Student: The target is the RNA-binding protein KhpA from Lentisphaerota: MQMFGKKDSSSAPAAAKSIDKKTPAGSADLENFVDYVVRALVDQPDAVRVEIEKLENSTLIKINCAKEDMGKVIGKNGKTIMAIRSLVSGAGGRLGQKFSVEVVE

The starting nanobody is: QVQLQESGGGLVQAGGSLRLSCAVSGITSSSYAIYWYRQAPGKQRELVAIIFSSGSTYYADSAKGRFTISRDNTKNTVYLQMDNLKPEDTAVYYCNAIVGVDDYWGQGTQVTVSS

The predicted pose of the binder on its target:
């Protein structure tokens, strides 16, 4: 307690689950990434649904959200959705897999 | 092989109208969205409108009230009706679709609106 008066417990406020860094990223990780980002962009995060459609060596990530939030996911001039697509495609390329992202209603 | 081909561009006076077409070939499904983008010289490409497979639509602010996107599934073609055109609508217009995981773009059609 004295010179080490910091009672730092490793029970950090992150009651959230830690990310498994030992497993290479896959479609589930990219699906979760898209889900996280889209929920952060919208006013109704509980209405966000992210689904995947798997093919042989490719994956389509489908975003559904409240109609009122669709413009927030798309972004001005489409720039937000294009940015999400670029990041996901880049990460998929490192896995030797093709990923795409689409907004569905 | 999936291909998108735009048509209907041209020179028109301000206040006039044009109808752009995006014909999709190489696939019989229509279960994908079609995006219209435009790019003016020296500017970044910007979204204009979307039509989803359901028939629902989305418009950028610059297009609302003047442009109408529609789909004819019997011809596998998407249209962009552009009314009350302004010189600032001058650009190359592109259609785009993601089919499966592949991102397809047309070659573009030039729209020039003179004052």
């Amino acid at each position: 307690m004295q010179m080490f008066g910091k009672k730092d417990s490793s029970s950090a406020p992150a009651a959230a689950k830690s990310i498994d860094k030992k497993t290479p990223a896959g479609s589930a990780d990219l699906e979760n990434f898209v889900d996280y980002v889209v929920r952060a962009l919208v006013d109704q995060p509980d209405a966000v649904r992210v689904e995947i459609e798997k093919l042989e060596n490719s994956t389509l990530i489908k975003i559904n959200c409240a109609k009122e939030d669709m413009g927030k996911v798309i972004g001005k001039n489409g720039k937000t959705i294009m940015a999400i697509r670029s990041l996901v495609s880049g990460a998929g390329g490192r896995l030797g897999q093709k990923f795409s992202v689409e907004v569905v209603e | 092989q999936v291909q998108l081909q735009e048509s209907g561009g041209g020179l028109v006076q301000a206040g006039g109208s044009l109808r752009l077409s995006c014909a999709v070939s190489g696939i019989t499904s229509s279960s994908y969205a079609i995006y219209w983008y435009r790019q003016a010289p020296g500017k970044q490409r910007e979204l204009v409108a979307i039509i989803f497979s359901s028939g629902s639509t989305y418009y950028a602010d610059s297009a609302k009230g003047r442009f109408t996107i529609s789909r004819d599934n019997t011809k596998n073609t998407v249209y962009l009706q552009m009314d009350n055109l302004k010189p600032e609508d001058t650009a190359v217009y592109y259609c785009n679709a993601i089919v499966g995981v592949d991102d397809y773009w047309g070659q573009g059609t030039q729209v020039t609106v003179s004052s």

Tutor: All structures and binding effects here are computed, not measured.

Student: Numbering sequentially, the first round changes the binder's CDR2: F to A at position 52 and S to N at position 56. F52 packs against target M70 and V103, and S56 hydrogen-bonds to target E105. What happens?

Tutor: Predicted affinity falls sharply, and no reliable pose emerges. Alanine probably leaves a hydrophobic patch uncovered, though N56 may contribute.

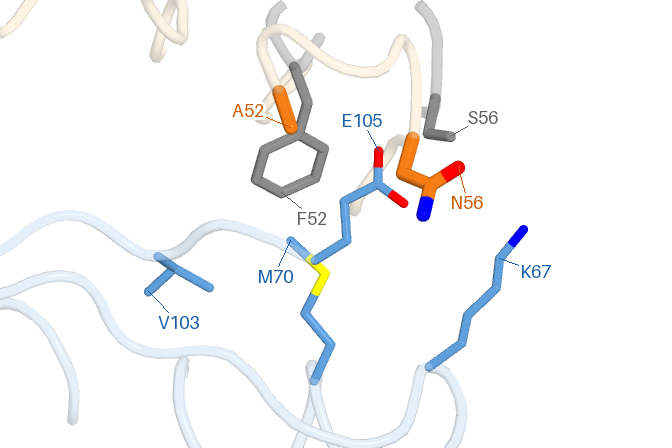
F to A at position 52 and S to N at position 56 near target M70, V103 and E105, with old side chains gray, new ones orange and target residues blue. Each close-up shows one of several predicted models, with close polar atoms joined by dashes; the description keeps to bonds found in a majority of the models.

Student: What about V to S at position 101 and D to Y at position 102, in CDR3? The valine touches target S58, T59, L60, K98 and S100; the aspartate pairs with target K98.

Tutor: The variant is predicted to bind worse. Its placement is uncertain, but tyrosine cannot supply the charge for that salt bridge.

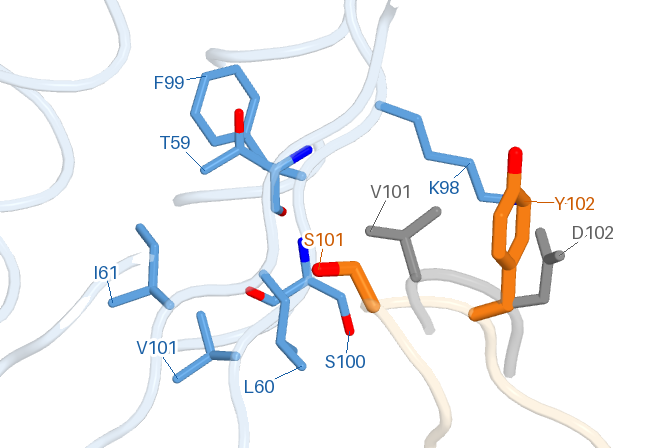
V to S at position 101 and D to Y at position 102, overlaid on the earlier pose near target L60 and K98.

Student: And S to Y at position 56 with V to I at position 101, from those same starting contacts?

Tutor: The predicted effect is negative, with no dependable pose. Both side chains grow, so crowding is possible.

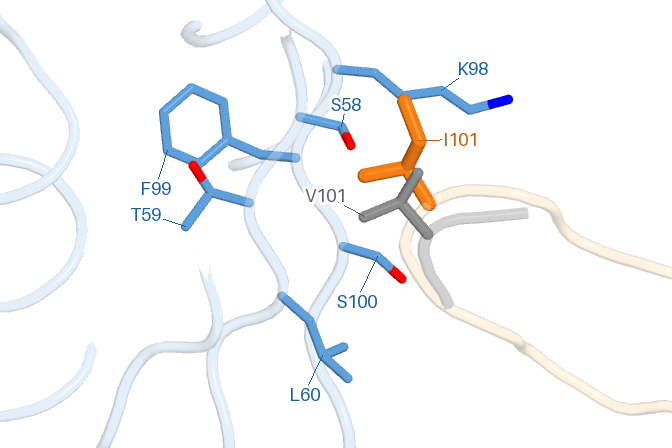
V to I at position 101, overlaid on the earlier pose near target S58, L60 and K98.

Student: In CDR1, take A to R at position 33 and Y to E at position 35. A33 grazes target E102; Y35 packs against and hydrogen-bonds to target R85 and E102.

Tutor: This is predicted to impair binding severely. No clear pose forms; perhaps new charges cannot replace the ring's packing.

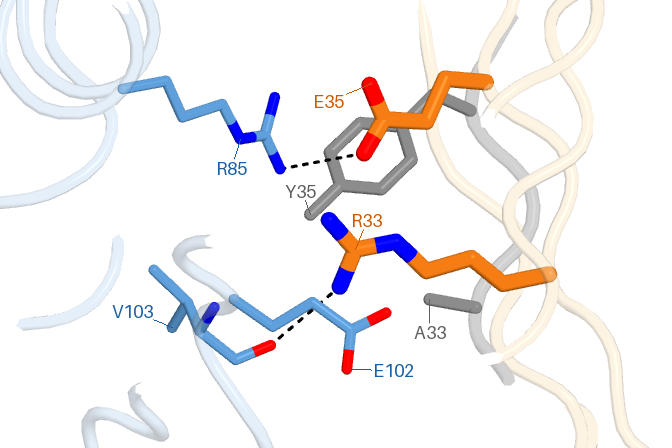
A to R at position 33 and Y to E at position 35 near target R85 and E102.

Student: Next come Y to F at position 58 and V to G at position 101. Y58 rests on target G71 and I74, and the valine on the strands around target L60 and S100.

Tutor: Predicted affinity rises, making this the best design so far. F58 keeps both contacts, while G101 hydrogen-bonds through its backbone to target S100. Binder I98 moves from target R85 toward S100, and F52 loses target V103. Glycine may let the loop approach the strand, though neither substitution is isolated.

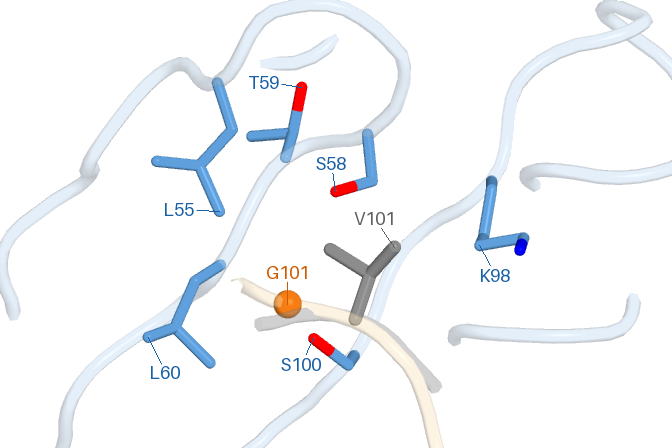
V to G at position 101 near target L60, K98 and S100.

Student: From there, what about F to I at position 58 and I to Y at position 98? F58 covers target G71 and I74; I98 touches target S100 and E102.

Tutor: This is predicted to bind better, and both substitutions carry forward. The pose shifts: I58 meets target M70, Y98 lies against target R85 and S100, and F52 gains target I74 and V103. That added packing may outweigh what binder Y35 loses.

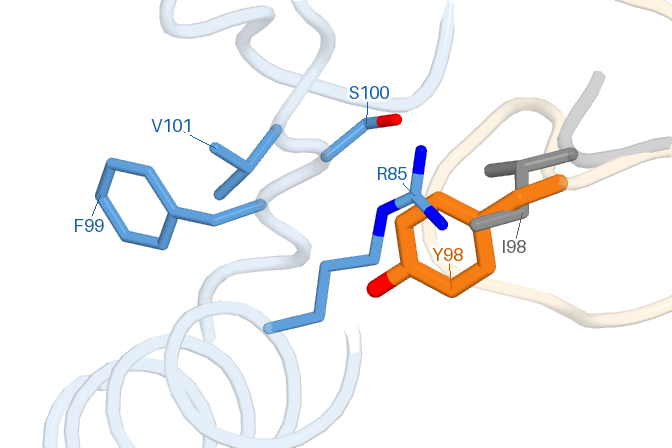
I to Y at position 98 near target R85 and S100, with the old binder overlaid on the new pose.

Student: Now I to V at position 50 and Y to F at position 98? I50 contacts target I74, and Y98 contacts target R85 and S100.

Tutor: Predicted affinity decreases greatly. F98 keeps both partners, but V50 has no stable contact. Valine may be too short, and the missing hydroxyl could also matter.

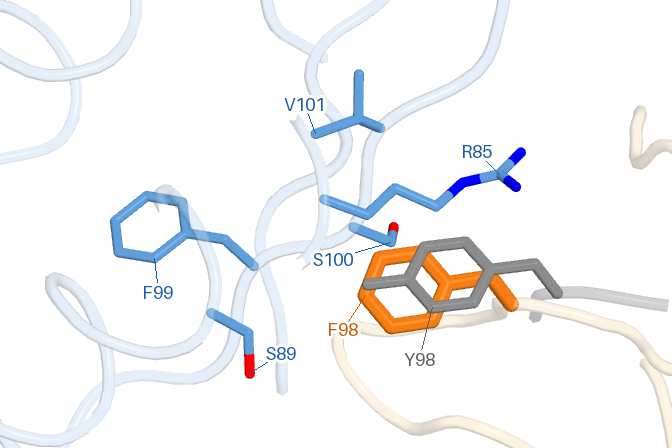
Y to F at position 98 near target R85 and S100.

Student: How about Y to S at position 35 and G to Q at position 100? Y35 hydrogen-bonds to target R85 and E102; G100 brushes target S58, K98 and S100.

Tutor: The predicted effect is strongly negative, and the pose is unresolved. Serine probably lacks tyrosine's reach, and glutamine may crowd the loop.

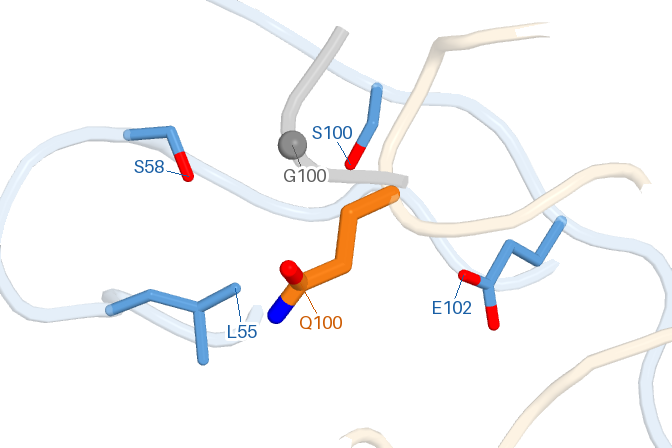
G to Q at position 100 near target S58 and S100.

Student: Suppose Y to F at position 98, beside target R85 and S100, comes with D to N at position 102, the partner of target K98.

Tutor: That is predicted to bind much worse, without a trustworthy pose. Asparagine keeps aspartate's shape but not its charge, suggesting the salt bridge matters, though F98 also features in the earlier drop.

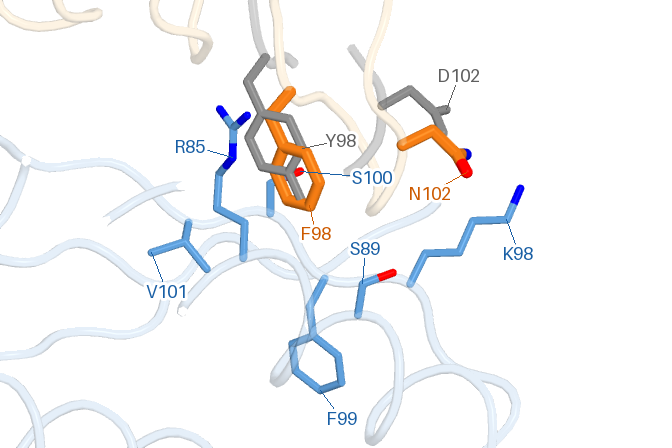
Y to F at position 98 and D to N at position 102 near target R85 and K98.

Student: And Y to A at position 98 with G to V at position 101? Y98 spans target R85 and S100; G101 skims target K98, F99 and S100.

Tutor: Predicted affinity falls steeply. A98 retains only target R85, the valine presses on target K98, and binder D102 loses its salt bridge. The valine may disturb that pairing.

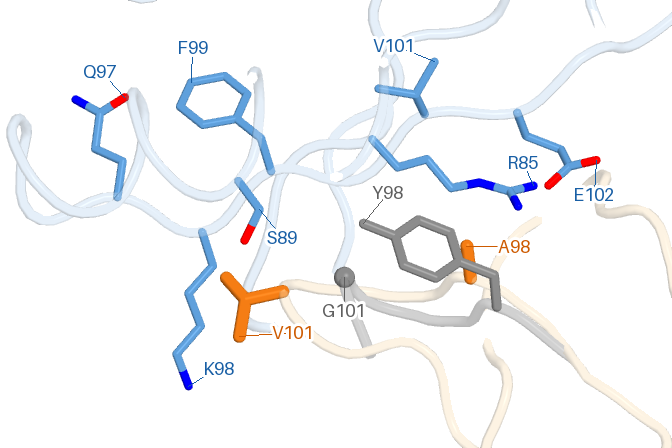
Y to A at position 98 and G to V at position 101 near target R85 and K98.

Student: What of S to Y at position 31 and S to V at position 54? These serines lightly touch target L60 and E105, respectively.

Tutor: The pair is predicted to impair binding greatly. Yet Y31 reaches target E53, L60 and K62, and V54 packs against target E105. The contacts don't explain the loss.

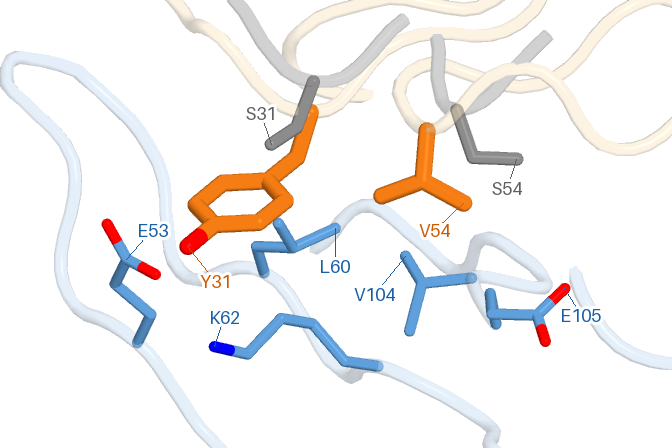
S to Y at position 31 and S to V at position 54 near target L60, K62 and E105.

Student: Then F to W at position 52 and G to T at position 101? F52 covers target M70, I74 and V103; G101 sits near target K98 to S100.

Tutor: Predicted affinity decreases sharply, with no convincing pose. Either site may lack room for more bulk.

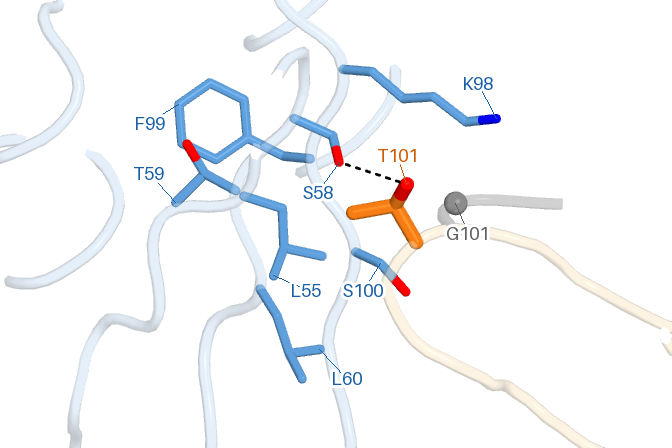
G to T at position 101 near target K98, F99 and S100.

Student: Consider Y to K at position 35 and Y to W at position 98. Both tyrosines contact target R85; Y35 also bonds to target E102, and Y98 touches target S100.

Tutor: The variant is predicted to bind far worse and cannot be placed reliably. Lysine might repel the target's arginine, and tryptophan might be oversized.

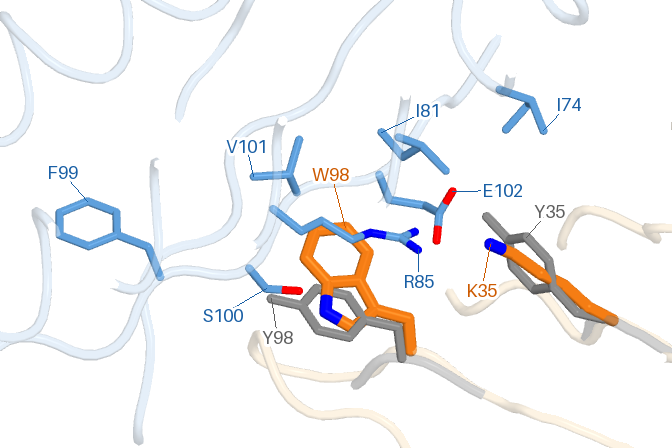
Y to K at position 35 and Y to W at position 98, overlaid on the earlier pose near target R85 and E102.

Student: What about Y to N at position 35, beside target R85 and E102, with S to N at position 54, which grazes target E105?

Tutor: Again the predicted effect is strongly negative and the pose uncertain. Every replacement of Y35 removes its ring, which may be the shared cause, although none comes alone.

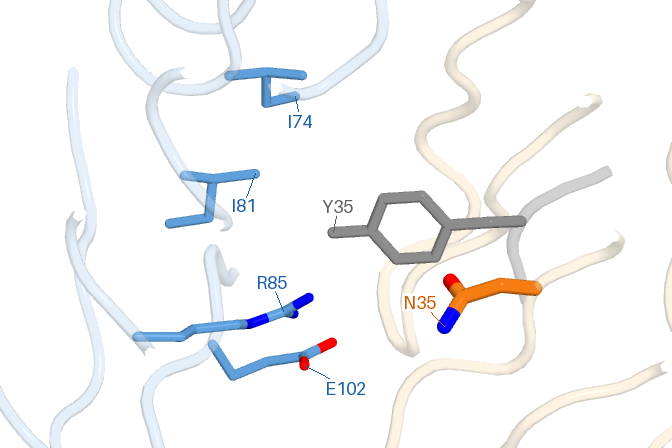
Y to N at position 35 near target I81, R85 and E102.

Student: And I to F at position 58 with Y to Q at position 98? I58 touches target M70, and Y98 target R85 and S100.

Tutor: Predicted affinity increases greatly, giving a new best design so far. F58 spans target M70, G71 and I74. Q98 keeps both partners and hydrogen-bonds to the backbone of target V101. Binder Y35 gives up its hydrogen bonds but packs against target I81. Broader hydrophobic cover and an amide able to reach the strand could both help.

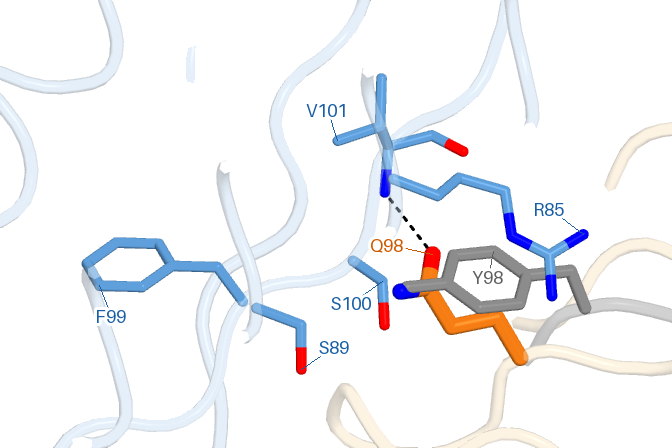
Y to Q at position 98 near target R85, S100 and V101.

Student: On that design, take F to W at position 52 and A to Q at position 97. F52 contacts target M70, I74, E102 and V103; A97 just reaches target R85.

Tutor: This is predicted to impair binding badly. W52 bonds to target V103's backbone but loses target I74, Q97 finds no lasting partner, and binder S31, A33 and Y35 lose packing. The larger ring may unseat CDR1.

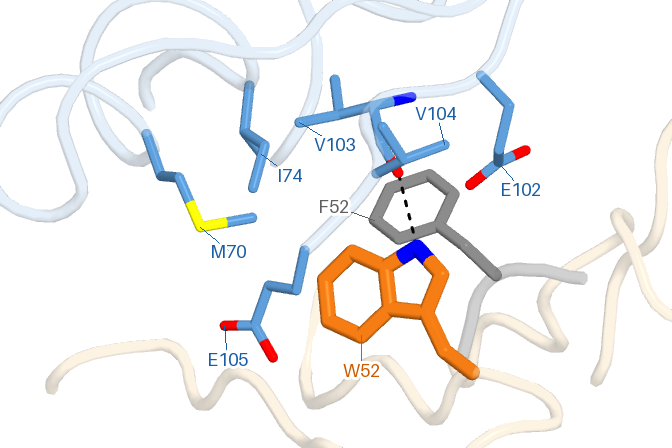
F to W at position 52 near target M70, I74 and V103.

Student: How about S to D at position 53 and A to Y at position 97? S53 hydrogen-bonds to target E102 through side chain and backbone; A97 borders target R85.

Tutor: Predicted affinity falls a long way. Neither new residue holds a contact, and binder N96 loses its bond to target R85. Aspartate is probably repelled by target E102, though Y97 may share responsibility.

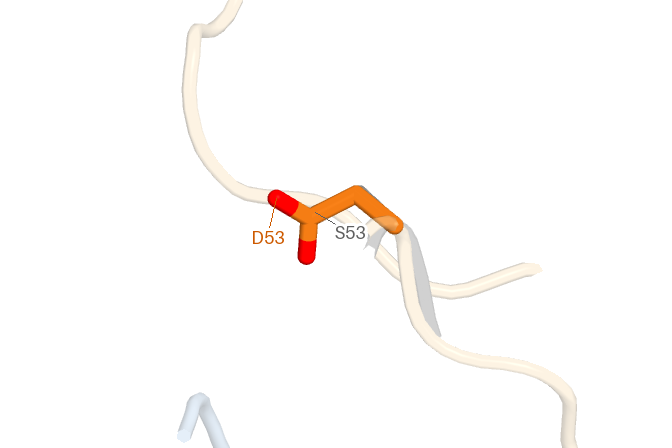
S to D at position 53, with the old binder overlaid on the new pose and no target residue near enough to draw.

Student: Which design comes out best, and what does this target want?

Tutor: The round 15 design, predicted to bind far better than the start: QVQLQESGGGLVQAGGSLRLSCAVSGITSSSYAIYWYRQAPGKQRELVAIIFSSGSTFYADSAKGRFTISRDNTKNTVYLQMDNLKPEDTAVYYCNAQVGGDDYWGQGTQVTVSS

It carries Y to F at position 58, I to Q at position 98 and V to G at position 101.

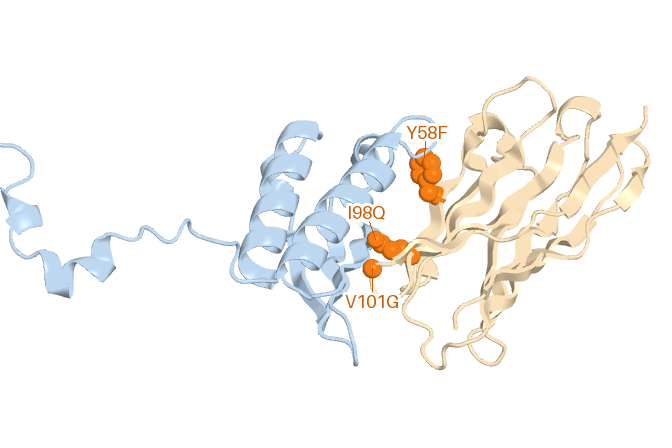
The final complex, with the target pale blue, the binder pale orange and side chains that differ from the start as orange spheres.

Tutor: The predictions favor hydrophobic binder residues I50, F52 and F58 over target M70, G71, I74 and V103, with binder Y35 against target I81 and R85. Along the target's strand, they favor polar S53 at target E102, Q98 bonding to the backbone, and a glycine at binder position 101. Binder D102 and D103 supply negative charge for target K98 and R85.

Because substitutions come in pairs, individual credit is tentative. Still, the predictions argue against replacing Y35, resizing F52, shortening I50, neutralizing D102, placing an acid at binder position 53, or enlarging binder A97, G100 and G101.